# Reshaping a minibinder against aspartate kinase

The target was aspartate kinase from Calditrichota, possibly just one domain of the enzyme.

Target sequence: MIKIGGLVDQTNLTMYAITSLKDRPGAAAEVLNLFAREHINLEYITEGCCQQNYASLVFCVNSEFSQKVDTIIRENIEEHANHIRKREYVCILGIYGPHFREKPAIAAHFCSVLGRAGINILGLSSSISTISAIIDIREREKALNALMQVFKLP

Starting binder sequence: SREFQRLLNQYFIVQISEEKEEVEKAAAELKEYFKEHKKEMSEEFKFFVENLISQLESLLAELSAN

The two are predicted to dock like this:
């Protein structure tokens, strides 16, 4: 078993995807600034490019803010984006440990454990001491059980 | 790699956006990446990439049935 420092376990999350602010550099930053001005904490964020010259943004918020986020999107973003999706009932599961015990393969092991359990990873966050995944809340118990067969808590 | 990180981010975006053409493209690009690089991959990484492809193929089948 692989020793770790602890678990990341966040529930009550809603995930959003905003695609295509085509031909407008900095569009993702503008969206992020809107949420920052409204004091909405993003529990997860990734930025990508599906095609040349446009940005896509995926983020999670605590579901208590979802109505406020919906309003901000509707009032400021919908006319500037080709595609906006919302996925309720997600969670974040992850592992952390001291950075001085960092192991290059731990991210691959983490993802492999979830994959062998048949769990679709909706997002992935990695830092020097933490790796976490966004999954459907319905898979949370199965994911926790699978992780605890491989990773050992203190 | 930078190329794989781009493909991974694209995978996450299309999983939630569920645009059929975007899913098709993401799957095709991951398959090509896997074909080109599988000899260099660890067993854990190969399994991870194969699972990503499988998930996109399942989503595409679901989208095509509608």
């Amino acid at each position: 078993m692989i020793k770790i420092g602890g678990l990341v376990d966040q529930t009550n999350l809603t995930m959003y995807a905003i695609t295509s602010l085509k031909d407008r550099p900095g569009a993702a930053a503008e969206v992020l600034n809107l949420f920052a001005r409204e004091h909405i904490n993003l529990e997860y964020i990734t930025e990508g490019c599906c095609q040349q010259n446009y940005a896509s943004l995926v983020f999670c918020v605590n579901s208590e803010f979802s109505q406020k986020v919906d309003t901000i999107i509707r009032e400021n973003i919908e006319e500037h984006a080709n595609h906006i999706r919302k996925r309720e009932y997600v969670c974040i599961l992850g592992i952390y440990g001291p950075h001085f015990r960092e192991k290059p393969a731990i991210a691959a092991h983490f993802c492999s454990v979830l994959g062998r359990a048949g769990i679709n990873i909706l997002g992935l966050s990695s830092s020097i001491s933490t790796i976490s995944a966004i999954i459907d809340i319905r898979e949370r118990e199965k994911a926790l059980n699978a992780l605890m067969q491989v990773f050992k808590l203190p | 790699s930078r190329e794989f990180q781009r493909l991974l981010n694209q995978y996450f975006i299309v999983q939630i956006s569920e645009e059929k053409e975007e899913v098709e493209k993401a799957a095709a690009e991951l398959k090509e990446y896997f074909k080109e690089h599988k000899k260099e991959m660890s067993e854990e990484f190969k399994f991870f990439v194969e699972n990503l492809i499988s998930q996109l193929e399942s989503l595409l089948a679901e989208l095509s049935a509608n």

Nothing was measured in the lab: all structures and effects on binding are a model's predictions.

## The binder's first and third helices

The first variant combined Phe12Leu and Ile13Thr in the binder's first helix. Neither original residue had reliable contacts, since the model could not place the starting binder with confidence. Making both replacements lowered predicted binding, so the starting design was kept. The variant's placement was also uncertain, leaving no contacts to explain the drop.

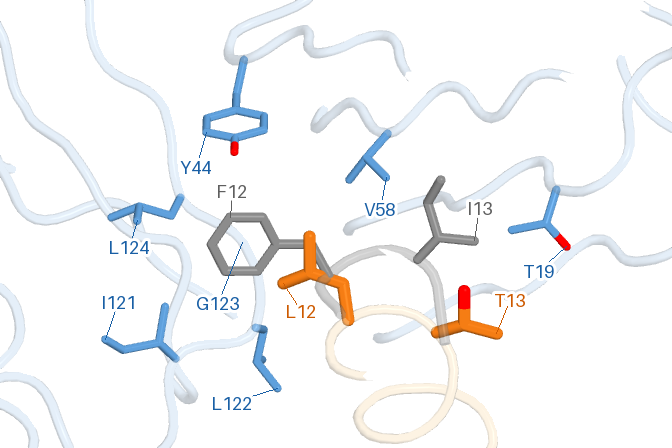
Phe12Leu and Ile13Thr near target Thr19, Val58 and Ile121 to Leu124, with old side chains in gray, new ones in orange and target residues in blue. Dashes in these pictures mark polar contacts in a single prediction; the text goes by what most predictions agree on, which may be fewer bonds.

Glu44Asp shortened an acidic side chain in the third helix, likewise without known partners. When binding was evaluated, the replacement was predicted to help, and this became the best design so far. The binder now docked convincingly, with Asp44 against target Ala108, His109 and Ser112 and hydrogen bonded to the latter two. The shorter side chain probably held its carboxylate at a better distance from this target helix.

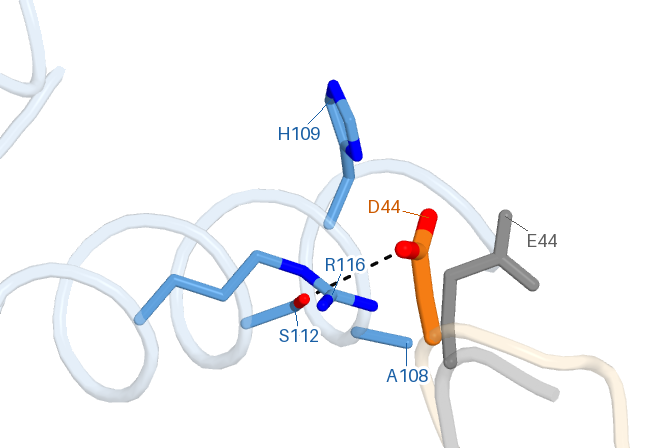
Glu44Asp beside target Ala108, His109, Ser112 and Arg116.

Phe12Ile removed a binder ring that lay along target Ile121, Leu122, Gly123 and Leu124. With isoleucine, predicted binding weakened, and Phe12 stayed. Ile12 reached only target Val58 and Gly123, although binder Leu8 gained contact with target Leu124 and binder Tyr11 hydrogen bonded to the backbone of target Ile121. Glycine leaves a flat patch of backbone exposed, which a ring likely covers better than a branched chain.

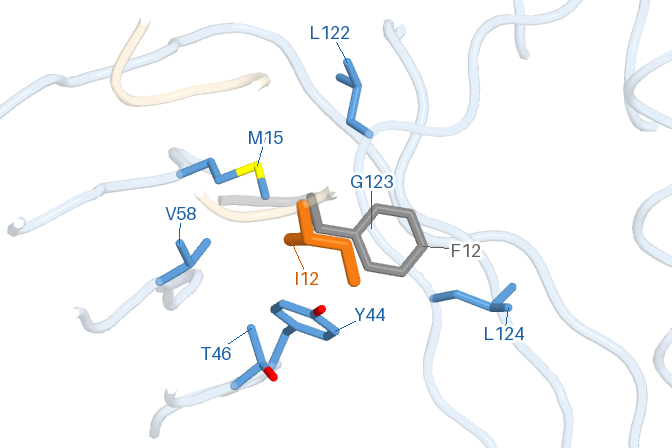
Phe12Ile among target Val58, Leu122, Gly123 and Leu124.

Gln10Arg changed a first-helix residue that only grazed target Cys49 and Cys50. The variant seemed, in the model, to bind about as strongly as the best design so far, and was not kept. Arg10 rested against Cys50, and binder Gln15 gained a hydrogen bond to the backbone of target Ile121, but these additions apparently counted for little.

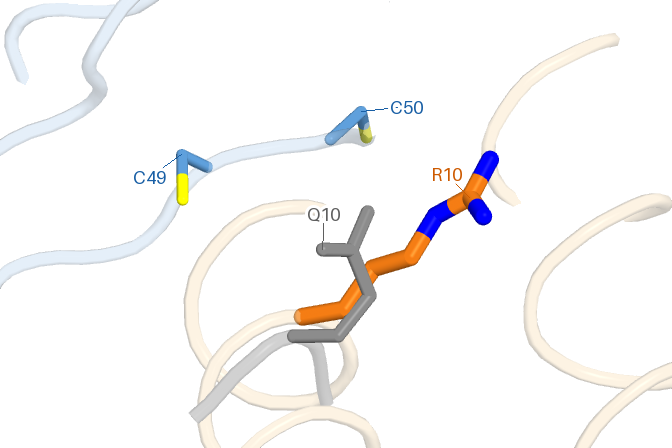
Gln10Arg next to target Cys49 and Cys50.

Glu18Gly and Asp44Leu came together. Binder Glu18, in the loop after the first helix, had no lasting partner, while Asp44 hydrogen bonded to target His109 and Ser112. The predicted outcome was a large loss of affinity, and both were discarded. The binder no longer had a dependable position. Leucine cannot make aspartate's side-chain hydrogen bonds, a plausible cause, though glycine may also have loosened the loop.

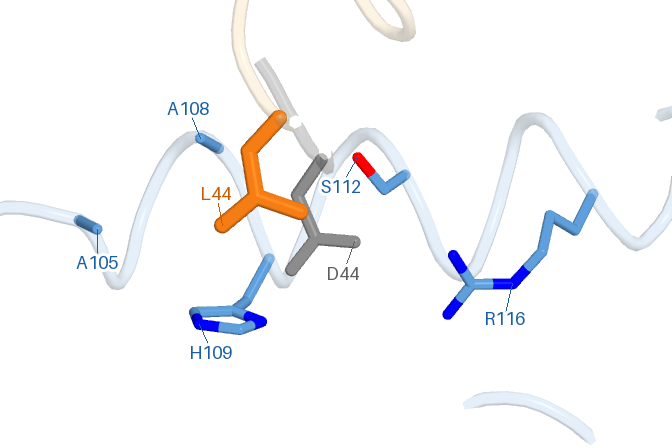
Asp44Leu facing target Ala108, His109, Ser112 and Arg116.

The next variant paired Ile13Leu with Phe47Met. Binder Ile13 sat against target Gly48, Cys50, Ser56 and Val58, and binder Phe47, in the third helix, against target Gly115 and Arg116. Following these replacements, the modelled complex showed severely impaired binding, and neither was retained. Docking again became uncertain. Both new residues were hydrophobic, suggesting that shape mattered at one or both sites.

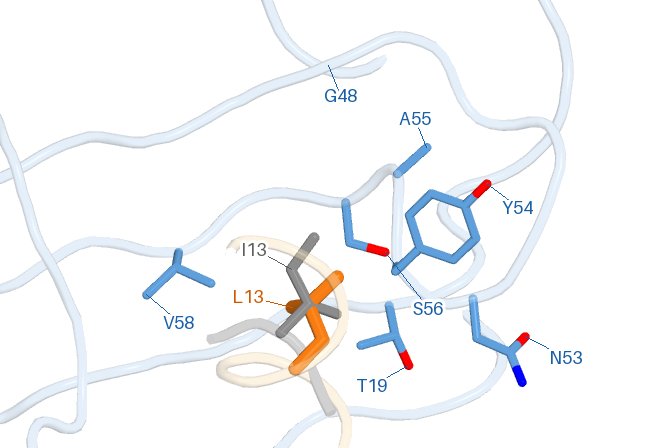
Ile13Leu near target Thr19, Gly48, Ser56 and Val58.

## Around the target's Thr46 to Cys50

Gln10Leu returned to the binder glutamine that brushed target Cys49 and Cys50. Putting leucine there sent predicted binding sharply down, so glutamine remained. The model lost confidence in the binder's placement, which such marginal contacts do not explain. Since arginine was tolerated, this position may need a polar side chain.

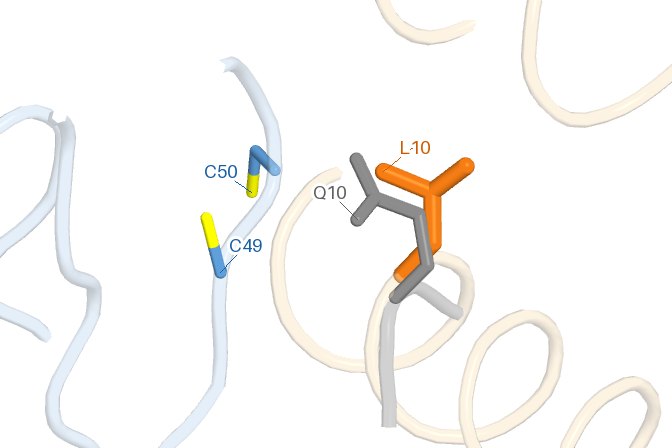
Gln10Leu next to target Cys49 and Cys50.

Asn9Leu replaced a first-helix residue that hydrogen bonded to target Thr46. On evaluation, it neither helped nor hurt predicted binding, and was set aside. Leu9 touched target Gly48 and Cys50, but the bond to Thr46 disappeared. Binder Ile13 also left target Ser56, and binder Ser17 and Glu19 lost hydrogen bonds to target Arg85 and His83, respectively. Gains and losses may have cancelled.

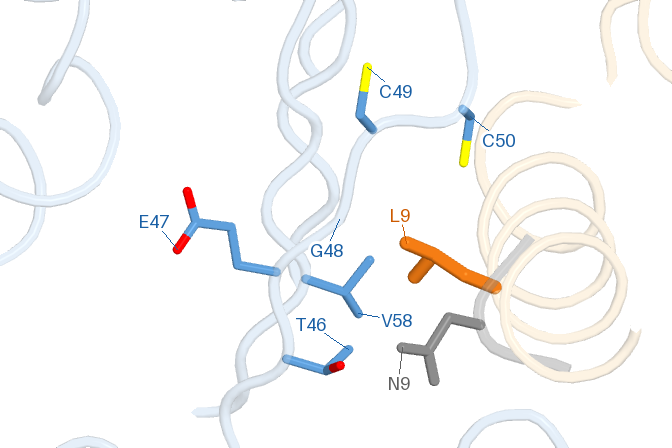
Asn9Leu beside target Thr46, Gly48 and Cys50.

Ile13Phe was combined with Glu22Ala. Binder Ile13 nestled against target Gly48, Cys50, Ser56 and Val58, while Glu22, in the binder's second helix, hydrogen bonded to target Gln51. With this pair, predicted binding weakened greatly, and both were rejected. No trustworthy docking emerged. The ring may have been too bulky, or the lost hydrogen bond may have mattered; this variant could not separate the two.

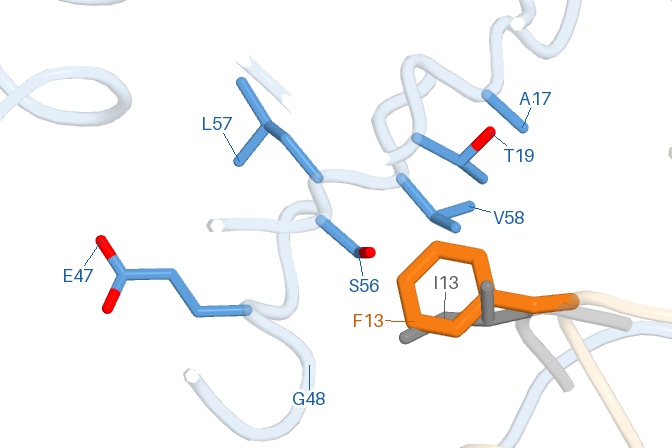
Ile13Phe near target Thr19, Gly48, Ser56 and Val58.

Asn9Phe and Ile16Met changed binder residues that respectively hydrogen bonded to target Thr46 and touched target Met15 and Ala17. The variant appeared to bind more strongly in the model, and became the best design so far. Phe9 spread across target Thr46, Glu47, Gly48, Cys50, Ser56 and Val58, while Met16 kept isoleucine's partners and added target Arg85. Binder Ile13, Ser17 and Glu19 lost the same contacts as with Asn9Leu. Broader packing probably outweighed those losses, though neither replacement can be credited alone.

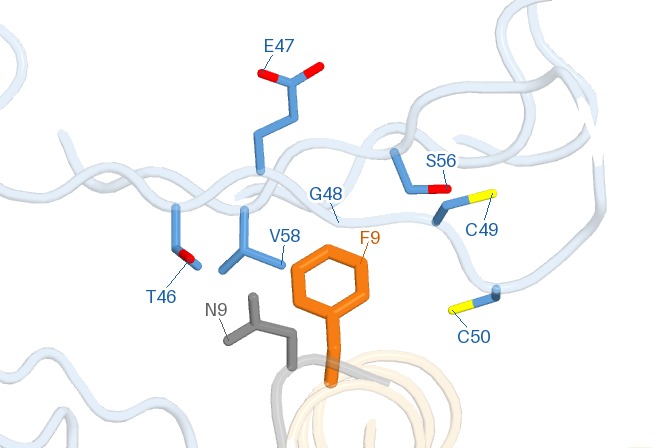
Asn9Phe among target Thr46, Glu47, Gly48, Cys50, Ser56 and Val58.

Gln10Glu put a negative charge on a binder residue that now just skimmed target Cys50. No change in affinity was predicted, and Gln10 stayed. Glu10 made the same faint contact. Tolerance of either charge, but not leucine, fitted the idea of a position that largely faced water.

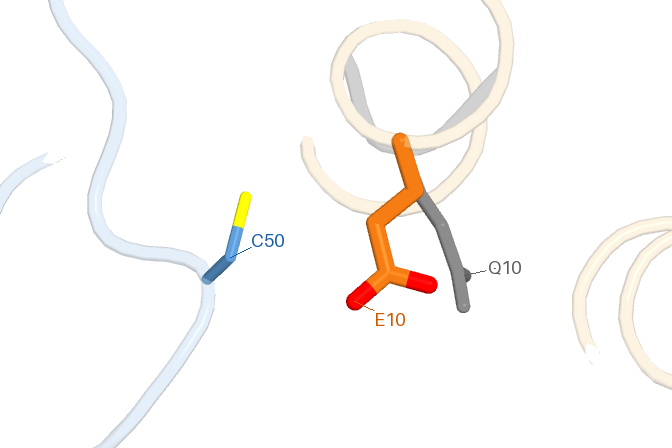
Gln10Glu next to target Cys50.

## The C-terminal end of the first helix

Gln15Ile replaced a binder residue that hydrogen bonded to Asn120, in a target loop. Following the replacement, the computed complex showed improved binding, making this the best design so far. Ile15 leaned on target Leu122 instead. Binder Ile13 regained target Ser56 and Val58, and the backbone of binder Ser17 bonded to target Arg85 again. Hydrophobic contact was likely worth more here than a hydrogen bond competing with water, and may have seated the helix better.

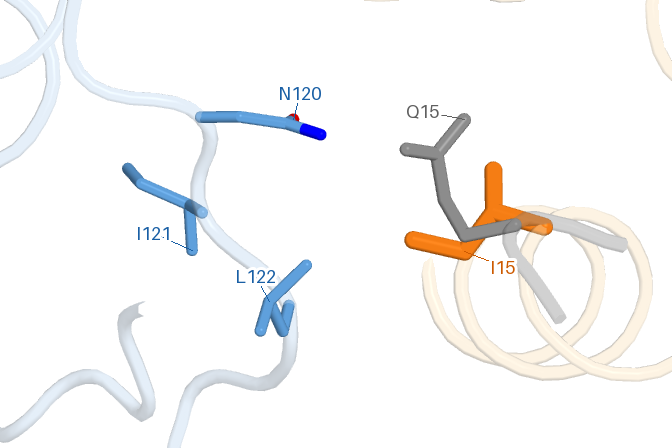
Gln15Ile beside target Asn120, Ile121 and Leu122.

Ser17Ile changed the helix's last residue, which held target Arg85 only through that backbone bond. Placing isoleucine there raised predicted binding, and the replacement was carried forward. Ile17 preserved the bond and added side-chain contact with target Thr19, His83 and Arg85. Even polar residues offer nonpolar surfaces, such as threonine's methyl group and arginine's stem, which isoleucine probably covered better than serine could.

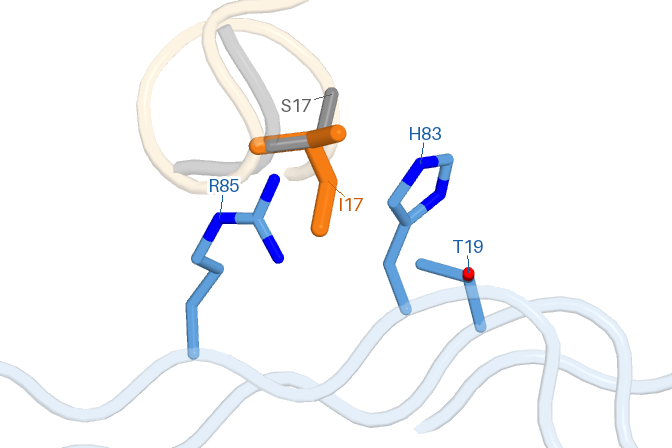
Ser17Ile among target Thr19, His83 and Arg85.

Ile13Thr and Met16Val shrank both side chains. Binder Ile13 now met target Thr19, Ser56 and Val58, and binder Met16 stretched over target Met15, Tyr16, Ala17, Arg85 and Arg87. In the evaluation, the pair hurt predicted binding badly and was dropped. Thr13 only brushed Thr19 and Val58, while Val16 kept just Met15 and Ala17. Thinner packing against the target's strands was the likely cause, with each replacement's share unknown.

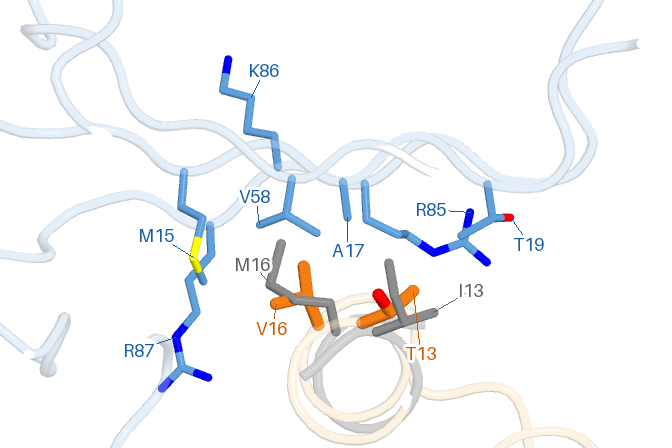
Ile13Thr and Met16Val facing target Met15, Ala17, Thr19, Val58, Arg85 and Arg87.

## Across the binder's three helices

Phe47Asp and Phe48Val removed neighboring rings from the third helix. Binder Phe47 covered target Ser112, Gly115 and Arg116, and binder Phe48 touched target Cys111. With both replacements, predicted binding held steady, and the phenylalanines were kept. Asp47 hydrogen bonded to Ser112 and formed a salt bridge with Arg116, while Val48 touched Cys111 and Ser112. Binder Tyr11 also gained a hydrogen bond to target Asn120. These polar interactions may have compensated for the missing rings.

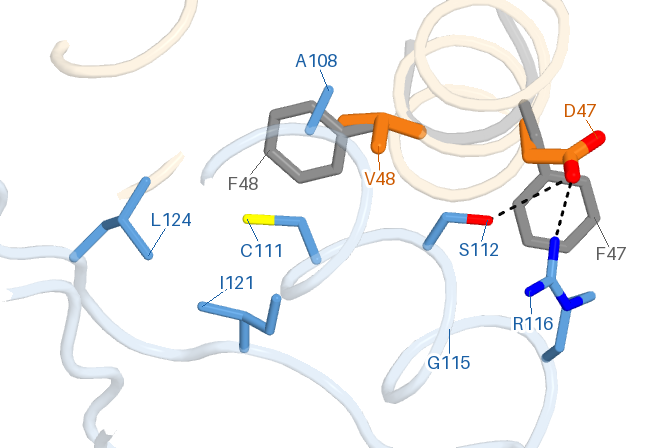
Phe47Asp and Phe48Val beside target Cys111, Ser112, Gly115 and Arg116.

Glu29Gln neutralized a second-helix residue with no persistent target contact. The variant looked about as strong a binder in the model as the best design so far, and was not adopted. Gln29 found no steady partner either, which probably explained the indifference.

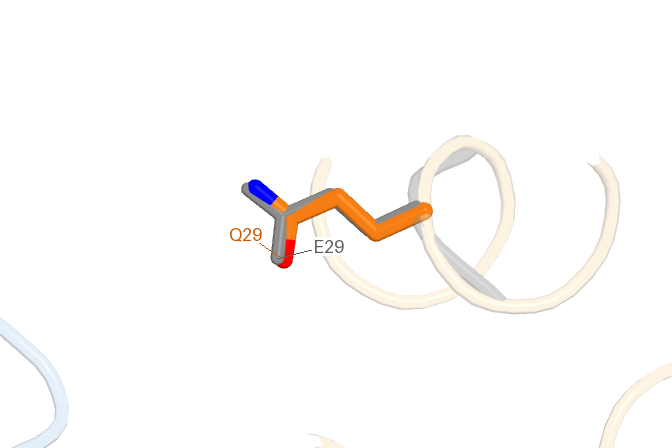
Glu29Gln, with no target residue close enough to be drawn.

Phe12Leu, this time alone, removed the binder ring lying along target Ile121 to Leu124. A large loss of affinity was predicted, so Phe12 remained. Leu12 held on only to Gly123. Binder Leu8 gained contact with target Leu124, and binder Tyr11 and Phe48 with target Ile121, without making up the difference. As with isoleucine, a branched chain seemed a poor substitute for the flat ring.

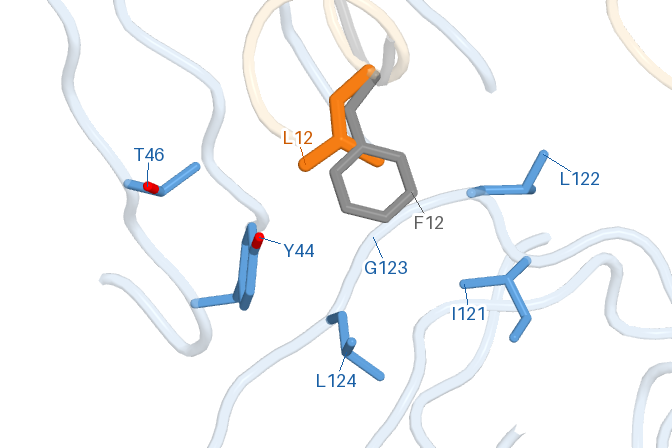
Phe12Leu beside target Ile121, Leu122, Gly123 and Leu124.

Phe45Met altered a third-helix residue that had only glancing contact with target Ala108. Following the replacement, modelled binding was essentially unchanged, and Phe45 was retained. Met45 settled against Ala108, but so small a patch probably offered little to gain.

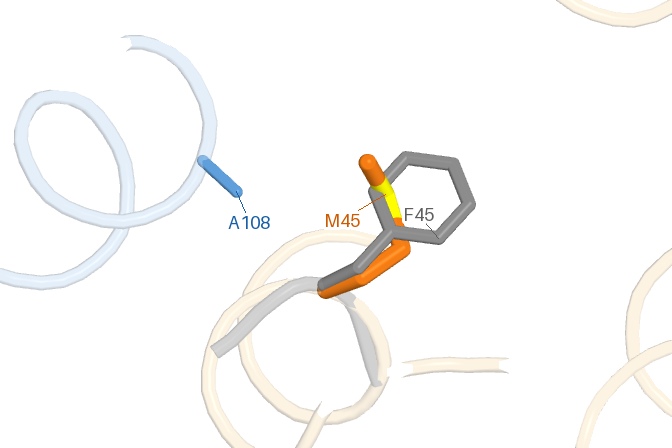
Phe45Met next to target Ala108.

Phe48Trp enlarged the binder ring touching target Cys111. Making this replacement left predicted binding about where it was, and it was not carried forward. Trp48 reached target Leu124 as well as Cys111. Since valine had also been tolerated alongside Phe47Asp, size seemed to matter little here.

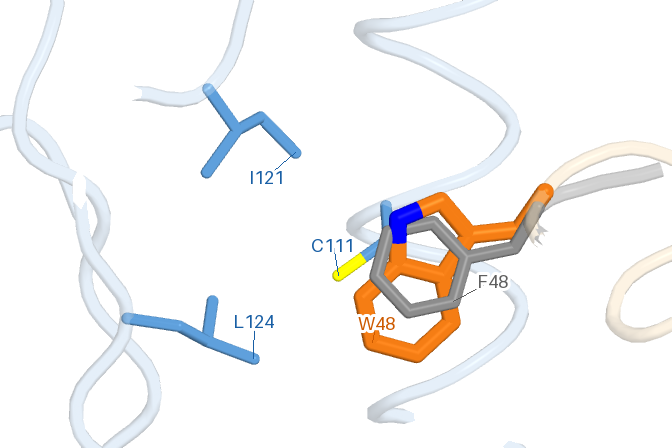
Phe48Trp among target Cys111, Ile121 and Leu124.

## The whole interface

The best design overall carried Asn9Phe, Gln15Ile, Ile16Met, Ser17Ile and Glu44Asp. It was predicted to bind far better than the starting design, with a confidently modelled interface.

Final binder sequence: SREFQRLLFQYFIVIMIEEKEEVEKAAAELKEYFKEHKKEMSEDFKFFVENLISQLESLLAELSAN

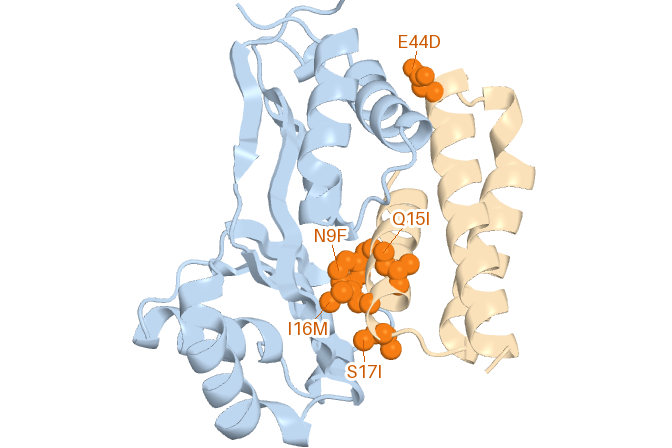
The final complex, with the target in pale blue, the binder in pale orange and side chains that differ from the start as orange spheres.

The predictions favored a hydrophobic first helix laid across the target's strands. The clearest requirement was a ring at binder position 12, where phenylalanine covered target Ile121 to Leu124. Binder Ile15 was favored against target Leu122, as was binder Ile17 against target Thr19, His83 and Arg85. In the adjoining loop, binder Glu19 touched His83 and formed a salt bridge with Arg85, though it was never varied.

Binder Phe9, over target Thr46 to Gly48 and Ser56, and the long Met16, reaching target Met15 to Ala17, Arg85 and Arg87, were favored as a pair. Isoleucine looked safest at binder position 13, against target Thr19, Ser56 and Val58, although its alternatives always came with a second replacement.

Against the target's helix, the predictions favored a short acidic residue at binder position 44, hydrogen bonded to target His109 and Ser112. Binder positions 45, 47 and 48 allowed more variety, and extra contact there brought no predicted gain.

The predictions argued against leucine or isoleucine at binder position 12, glutamate at 44, and leucine at 10, where polar side chains were interchangeable. On the weaker evidence of paired replacements, they also discouraged leucine at 44 and shrinking positions 13 and 16.